# Design review: an antibody Fv against a bacterial carrier domain-containing protein

The target, a bacterial carrier domain-containing protein: MNREEAVKVVMSMLEKNVEGLEMSEDKMGETLENLGVDSLDVMLVVMDVGEAAGVTISDDEAEALDTPEKIVEFIAKQ

The starting Fv: VH: QVQLVQSGAEVKKPGASVKVSCKASGYTFTKYDIHWVRQAPGQGLEWMGYINPGVGITKYNEKFRGKATMTSDTSASTAYMELSSLRSDDTAVYYCAREEKRTRSLAYWGQGTTVTVSS VL: DIVMTQSPSTLSASVGDRVTITCKASQDILKFLAWYQQKPGKAPKLLISDATTLQSGVPSRFSGSGSGTEFTLTISSLQPDDFATYFCQQVLVTPWTFGQGTKLEIK

A model of the two together, with the target as the first chain:
């Protein structure tokens, strides 16, 4: 998927899985921890994003994806 | 006051199609997924899939792939489900429901739409 | 697909009884389980999310417990309004399967 689509997907999946989170472009560089995303939420976001992008994200790969922007970059390369 | 209001009951012949609507109000439509659940007469609940109206992503239970088509119209805050090539065993009540953030549970349901397929 | 198995399928009980309904998942679903109540001709009503969290407006006699593969819905003192069919649903992995239901009948 292109980068613009990937941004929308990642923002949507974060808002879906994290209560009270409202995403915006200026938050894409924040760590998931600083956004209030706990480890269970990260697992759900990665699962949902991978399913939307048609890719499998390994546990090792997911550990490196600690900001929304990094998740976007990962799925946009696919 | 979140509310989901579905279109009325439909009686169809085998081979026809039907499009059920689910109009949402009381919240930002693009921020929540809408699920579709069916219940055949005297039977349990069966998950059909969902649509994410903000991104246009859909997920189908594989059982209903090719049978059901889920769409939305964000300007009308309305989700749709179309059933094609209807058979008598498609007779059921069809519900829409809103997925809650984080818990992923279905807290708000439409009233249901009865679709009857008879020859 | 994750199979959700409820027991019992039908339960007869009296007002005031303590009632327990169980739901088993064929795979580990962590805490991603919801419980619903459904009365004839009505849409399902969410009772419990995240296996244990009581929804707003649901009477405190309802409680949920469990994680992983075994889950329980308990009604501590059955009331006339509680005679209905109860469903569990796993919400971790698509398809988000429901249990087959438990019909709670007046004895």
């Amino acid at each position: 998927m292109n980068r613009e689509e990937a941004v929308k997907v990642v923002m949507s999946m974060l808002e879906k899985n994290v209560e009270g989170l409202e995403m915006s472009e200026d938050k894409m560089g924040e760590t998931l921890e600083n956004l209030g995303v706990d480890s269970l939420d990260v697992m759900l976001v990665v699962m949902d994003v991978g399913e939307a992008a048609g890719v499998t994200i390994s546990d090792d790969e997911a550990e490196a994806l600690d900001t929304p922007e990094k998740i976007v970059e990962f799925i946009a390369k696919q | 006051q979140v509310q989901l209001v579905q279109s009325g009951a439909e009686v169809k012949k085998p081979g026809a199609s039907v499009k059920v609507s689910c109009k949402a109000s009381g919240y930002t439509f693009t921020k929540y997924d809408i699920h579709w659940v069916r219940q055949a007469p005297g039977q349990g609940l069966e998950w059909m899939g969902y649509i994410n109206p903000g991104v246009g992503i859909t997920k189908y239970n594989e059982k209903f792939r090719g049978k059901a088509t889920m769409t939305s119209d964000t300007s009308a805050s309305t989700a749709y489900m179309e059933l094609s090539s209807l058979r008598s065993d498609d007779t059921a009540v069809y519900y829409c429901a809103r997925e809650e953030k984080r818990t992923r549970s279905l807290a708000y349901w439409g009233q249901g739409t009865t679709v009857t397929v008879s020859s | 697909d994750i199979v959700m198995t409820q027991s019992p399928s039908t339960l007869s009980a009296s007002v005031g009884d303590r009632v327990t309904i169980t739901c088993k998942a064929s795979q580990d679903i962590l805490k991603f389980l919801a419980w619903y109540q459904q009365k004839p001709g009505k849409a399902p009503k969410l009772l419990i999310s995240d296996a244990t969290t009581l929804q707003s407006g649901v009477p405190s006699r309802f409680s949920g417990s469990g994680s992983g593969t075994e889950f329980t819905l308990t009604i501590s003192s059955l009331q006339p309004d509680d005679f209905a069919t109860y469903f569990c649903q796993q919400v971790l992995v698509t398809p988000w399967t429901f249990g087959q239901g438990t019909k709670l009948e007046i004895k």

The site is mostly helical. On the target, a polar stretch runs from Ser12 to Glu19, while Leu40, Met43, Leu44 and Met47 form a hydrophobic patch among the acidic Asp38, Asp41, Asp48 and Glu51.

Numbering is sequential along each chain, and residues without a chain label belong to the target. All structures and binding outcomes here are computed, not measured.

## Design 1

When introduced into the starting Fv, heavy-chain G54E with light-chain L30M/T94S improves predicted binding. The contacts do not explain why. Light-chain Met30 rests on Met43 as leucine did, heavy-chain Glu54 sits near the like-charged Glu15, and Glu51 loses its hydrogen bond to light-chain position 94 and its salt bridge to heavy-chain Lys59. This design becomes the parent.

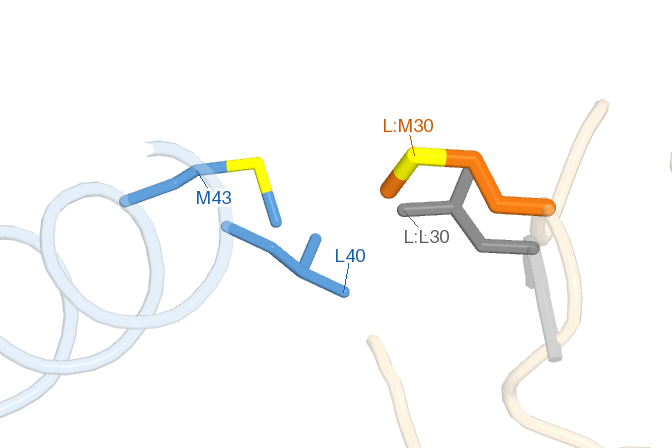
Light-chain L30M, with the old side chain gray, the new one orange, and target Leu40 and Met43 blue. Here and below, any dashes link polar atoms that lie close in one sampled model; only those that persist from model to model count as bonds in the text.

## Design 2

The predicted outcome of heavy-chain R104Y with light-chain M30V/F32W is a large loss of engagement. In the parent, heavy-chain Arg104 pairs with Asp48, and light-chain Met30 and Phe32 cover the hydrophobic patch. The variant cannot be placed reliably, so lost charge and crowding are only possible causes.

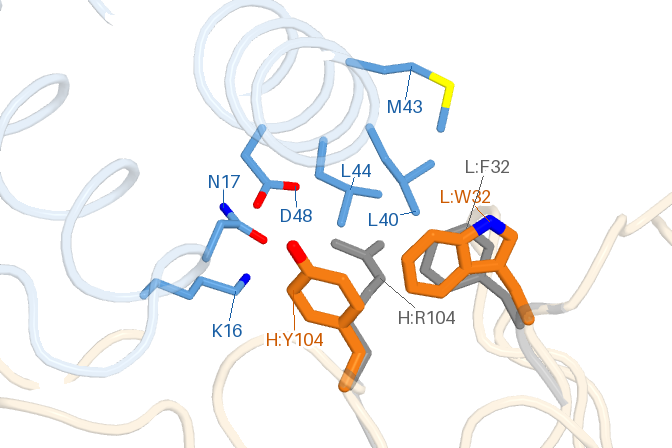
Heavy-chain R104Y and light-chain F32W on the parent's pose, near Leu40, Leu44 and Asp48.

## Design 3

If the parent undergoes heavy-chain Y50H/N52M and light-chain F32T, its complex is expected to form less readily. Heavy-chain Met52 trades a hydrogen bond to Ser12 for contact with Ala52, and the small light-chain Thr32 keeps Leu44 but loses Leu40. The pose shifts, and new polar contacts apparently do not compensate.

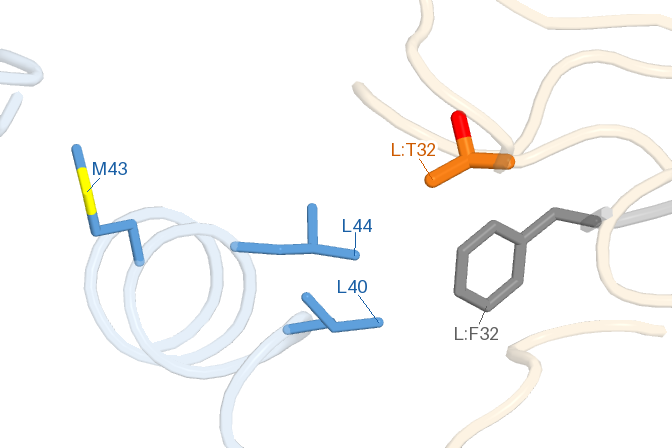
Light-chain F32T beside Leu40, Met43 and Leu44.

## Design 4

Introducing heavy-chain E54V/K101S/R102K impairs predicted binding. Heavy-chain Val54 reaches Lys8, but heavy-chain Ser101 loses the hydrogen bond to the Glu15 backbone. Heavy-chain Lys102 pairs only with Asp41, whereas arginine's broad guanidinium also engages Asp38.

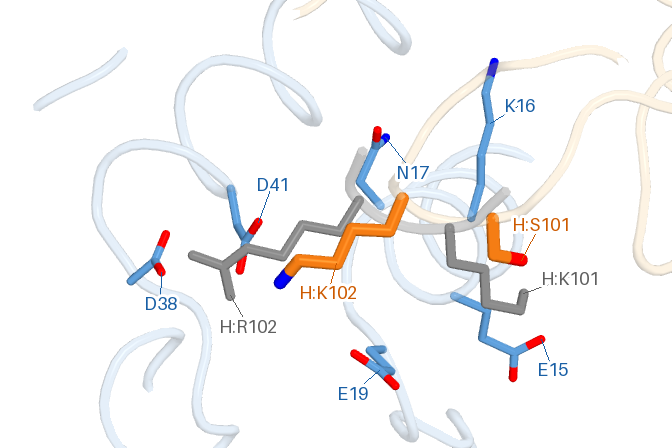
Heavy-chain K101S/R102K beside Glu15, Lys16, Asp38 and Asp41.

## Design 5

For heavy-chain I57T/R104W with light-chain F32S, the computed outcome is a large loss, with no dependable pose. Tryptophan cannot form the salt bridge to Asp48. Threonine and serine also offer less nonpolar surface where the parent touches Val9, Ala52, Leu40 and Leu44.

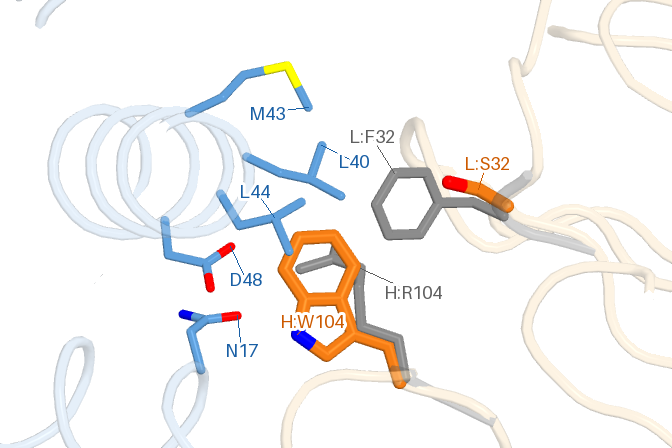
Heavy-chain R104W and light-chain F32S on the parent's pose, near Leu40, Leu44 and Asp48.

## Design 6

With heavy-chain I57F/E99D/R102T, the complex is predicted to form less readily. Heavy-chain Asp99 still pairs with Lys16, and heavy-chain Phe57 lies against Glu51 and Ala52. The likeliest cost is heavy-chain Thr102, which touches Val18 and Glu19 but gives up the salt bridges to Asp38 and Asp41.

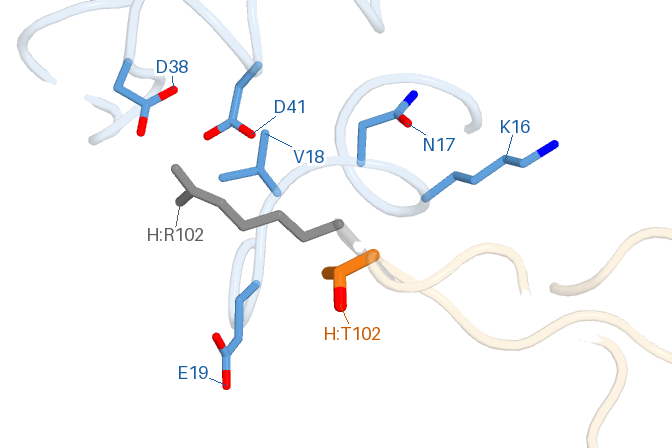
Heavy-chain R102T with Val18, Glu19, Asp38 and Asp41.

## Design 7

In the parent, heavy-chain E54F/I57F/K59R has essentially no effect on predicted binding. Heavy-chain Phe54 meets Lys8, heavy-chain Phe57 spreads over Met13, Glu51 and Ala52, and heavy-chain Arg59 leans on Glu51. The extra CDR-H2 packing brings no net gain and is not kept.

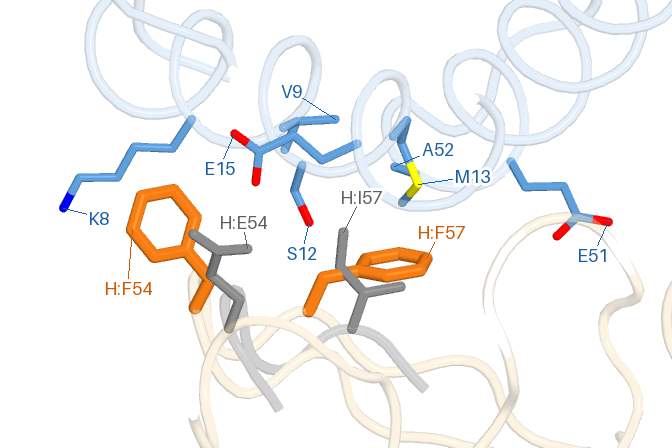
Heavy-chain E54F/I57F beside Lys8, Met13, Glu51 and Ala52.

## Design 8

The modelled outcome of heavy-chain K101E alone is a large loss. The parent's CDR-H3 lysine hydrogen-bonds to the Glu15 backbone and lies along Lys16. Glutamate cannot donate that bond and is probably repelled by Glu15 and Glu19; no credible pose emerges.

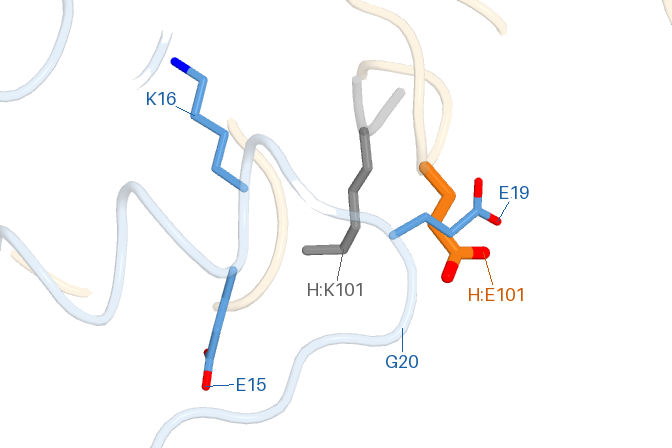
Heavy-chain K101E on the parent's pose, near Glu15, Lys16 and Glu19.

## Design 9

After heavy-chain N52P/V55L/R102Y, the complex is expected to form less readily. Heavy-chain Leu55 preserves the contact with Lys8, but proline loses the Ser12 hydrogen bond. Tyrosine bonds to Lys16 through the backbone and has no charge to offer Asp38 and Asp41. Heavy-chain Lys31 also parts from Glu15.

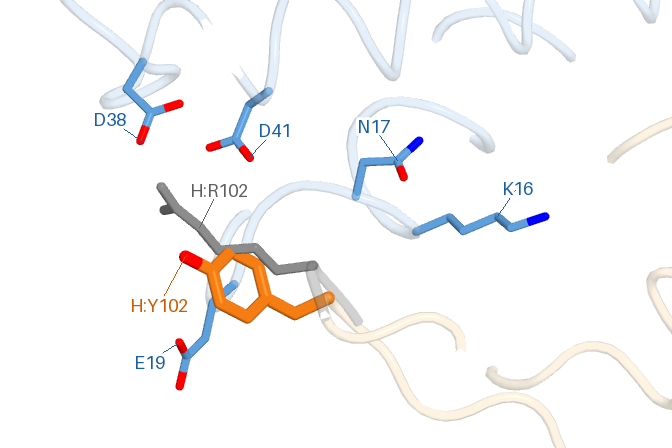
Heavy-chain R102Y with Lys16, Asp38 and Asp41.

## Design 10

Introduced alone, heavy-chain N52Q impairs predicted binding. Both amides hydrogen-bond to Ser12, so the contacts leave this unexplained. The longer side chain may fit less comfortably between CDR-H2 and the target helix.

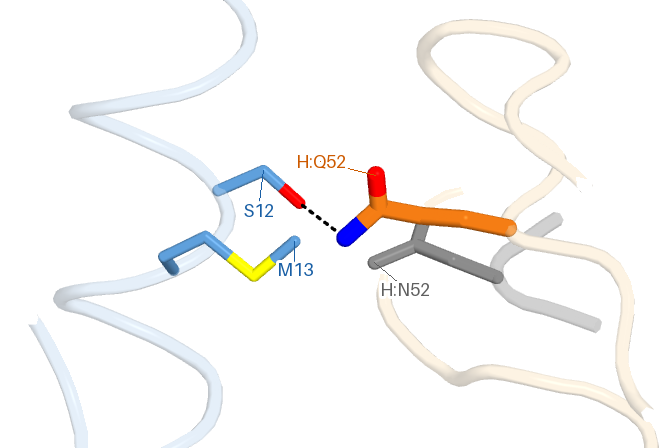
Heavy-chain N52Q beside Ser12 and Met13.

## Design 11

The predicted outcome of heavy-chain D33N is an improvement in engagement. This CDR-H1 residue still lies against Lys16, but both it and heavy-chain Glu99 lose their salt bridges to that lysine. Lys16 instead hydrogen-bonds to heavy-chain Asn52 and the backbone of heavy-chain Thr30. Removing the charge seems to let the lysine settle into a better arrangement. This design becomes the parent.

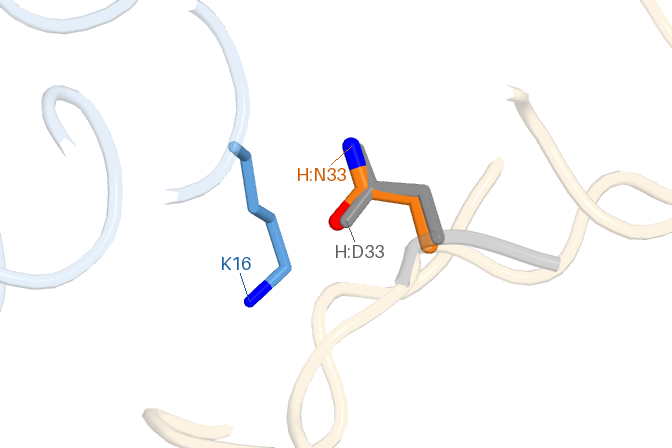
Heavy-chain D33N beside Lys16.

## Design 12

If the parent undergoes heavy-chain E99Q and light-chain T53S/W96S, its complex is predicted to form more readily. None of these positions steadily touches the target before or after, so the effect is presumably indirect. Heavy-chain Lys101 gains contact with Glu19, and heavy-chain Arg102 gains a backbone hydrogen bond with Asn17, suggesting that CDR-H3 seats better. All three changes are carried forward.

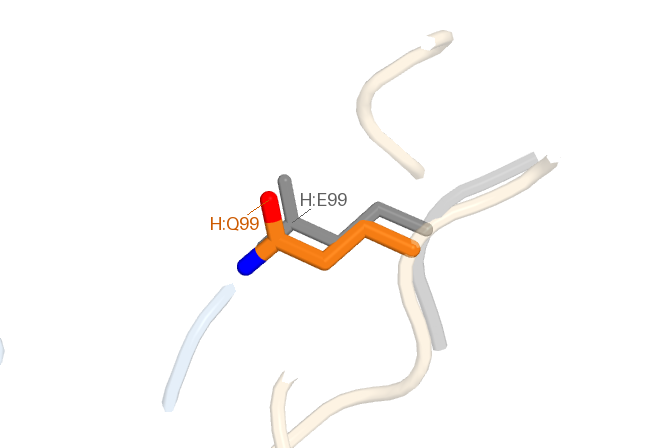
Heavy-chain E99Q, with no target residue close enough to draw.

## Design 13

Introducing heavy-chain Y32D/I57F/K101R greatly impairs predicted binding. Heavy-chain Arg101 exchanges the Glu15 backbone bond for bonds to Lys16 and Val18 and a salt bridge with Glu19. Heavy-chain Asp32 only grazes Lys16, as tyrosine did, and heavy-chain Phe57 adds Met1. These contacts hardly explain so large a drop, though heavy-chain Asn33 loses Lys16 and heavy-chain Arg102 loses Asn17.

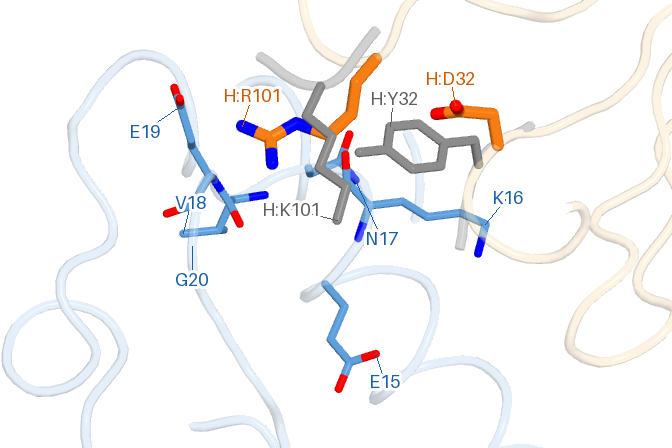
Heavy-chain Y32D/K101R beside Glu15, Lys16, Val18 and Glu19.

## Design 14

The computed outcome of light-chain S94T is no appreciable change. Either hydroxyl in this CDR-L3 position hydrogen-bonds to Glu51, and threonine's extra packing seems to add little. The parent keeps serine.

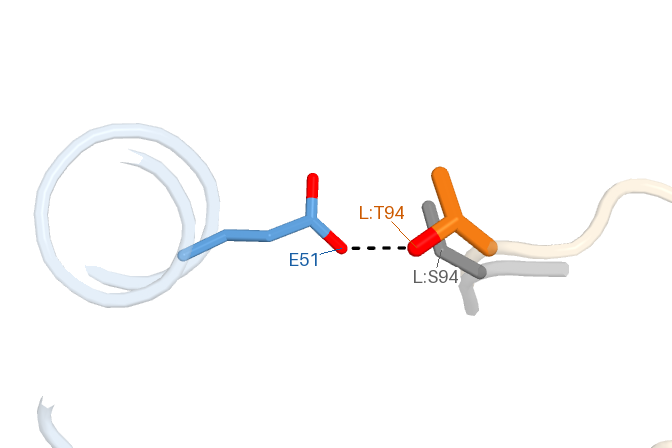
Light-chain S94T beside Glu51.

## Design 15

With heavy-chain E54G and light-chain M30L/V93I, the complex is expected to form less readily. In this parent, heavy-chain Glu54 hydrogen-bonds to Ser12 and pairs with Lys16, and glycine does neither. Light-chain Leu30 keeps Met43 but loses Leu40, while light-chain position 93 remains at the edge of Met47. Either reversion could be responsible.

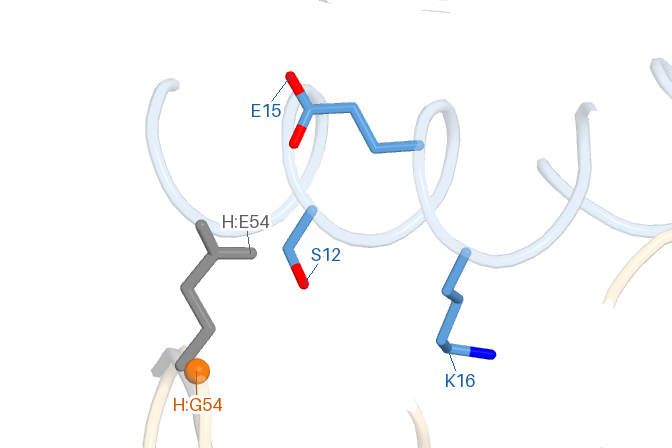
Heavy-chain E54G beside Ser12, Glu15 and Lys16.

## Design 16

When introduced into the parent, heavy-chain K31S/N33F/K101L severely impairs predicted binding and leaves the pose undetermined. The changes remove the amines that engage the side chain and backbone of Glu15, and put a bulky ring where asparagine meets Lys16. Any of them may contribute.

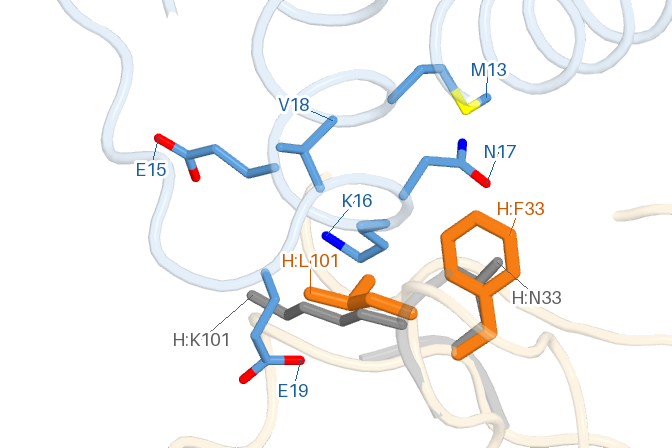
Heavy-chain N33F/K101L on the parent's pose, near Glu15, Lys16 and Glu19.

## Design 17

The predicted outcome of heavy-chain Y32D/K101L with light-chain F32Y is a large loss, again without a reliable pose. Leucine cannot bond to the Glu15 backbone, aspartate adds negative charge against an acidic target, and tyrosine adds a hydroxyl to the ring covering Leu40 and Leu44. Their effects cannot be separated.

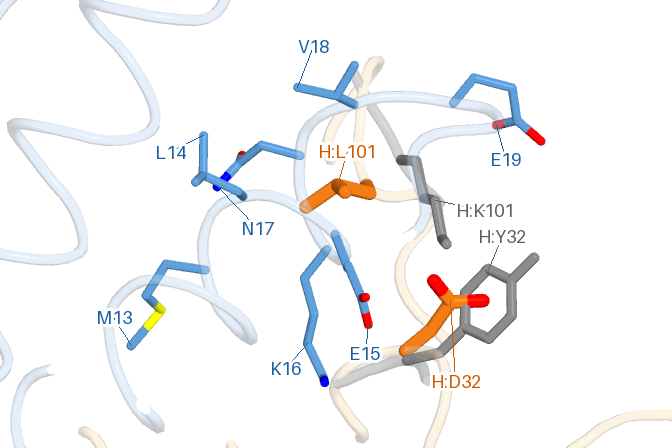
Heavy-chain Y32D/K101L on the parent's pose, near Glu15, Lys16 and Glu19.

## What the target wants

Design 12 is the best overall and is predicted to bind far better than the starting Fv. It carries heavy-chain D33N/G54E/E99Q and light-chain L30M/T53S/T94S/W96S.

Its sequence: VH: QVQLVQSGAEVKKPGASVKVSCKASGYTFTKYNIHWVRQAPGQGLEWMGYINPEVGITKYNEKFRGKATMTSDTSASTAYMELSSLRSDDTAVYYCARQEKRTRSLAYWGQGTTVTVSS VL: DIVMTQSPSTLSASVGDRVTITCKASQDIMKFLAWYQQKPGKAPKLLISDATSLQSGVPSRFSGSGSGTEFTLTISSLQPDDFATYFCQQVLVSPSTFGQGTKLEIK

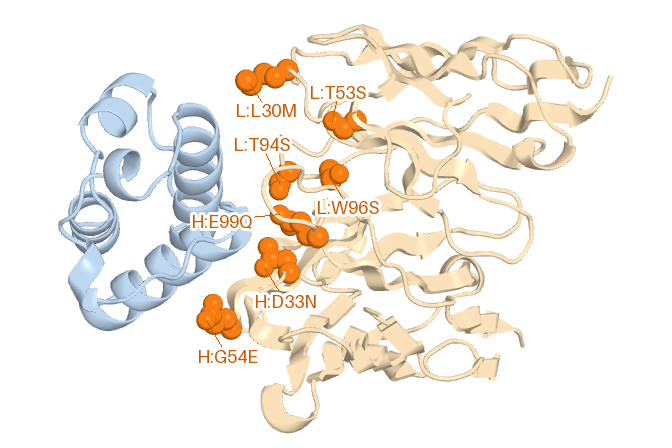
The final complex, with the target pale blue, the binder pale orange and side chains that differ from the start as orange spheres.

The predictions favor a positively charged CDR-H3: heavy-chain Lys101 at the Glu15 backbone, heavy-chain Arg102 across Asp38 and Asp41, and heavy-chain Arg104 at Asp48. Every design replacing one of them fares worse, even when the charge is preserved, although only heavy-chain K101E is tested alone.

Around Lys16, they favor short, neutral amides at heavy-chain positions 33 and 52, each supported by a single change. Heavy-chain Glu54 joins that network in the best design, though an earlier parent tolerates phenylalanine there alongside other changes. A salt bridge is not automatically better: heavy-chain Asn33 outperforms aspartate.

On the hydrophobic patch, the favored design has nonpolar side chains in light-chain Met30, Phe32 and Leu92, with a small hydroxyl residue at light-chain position 94 for Glu51. All replacements of light-chain Phe32 occur in poorer designs, always with other changes.

The predictions therefore argue against removing CDR-H3's basic residues, lengthening heavy-chain Asn52, replacing light-chain Phe32, or relying on added aromatic bulk in CDR-H2.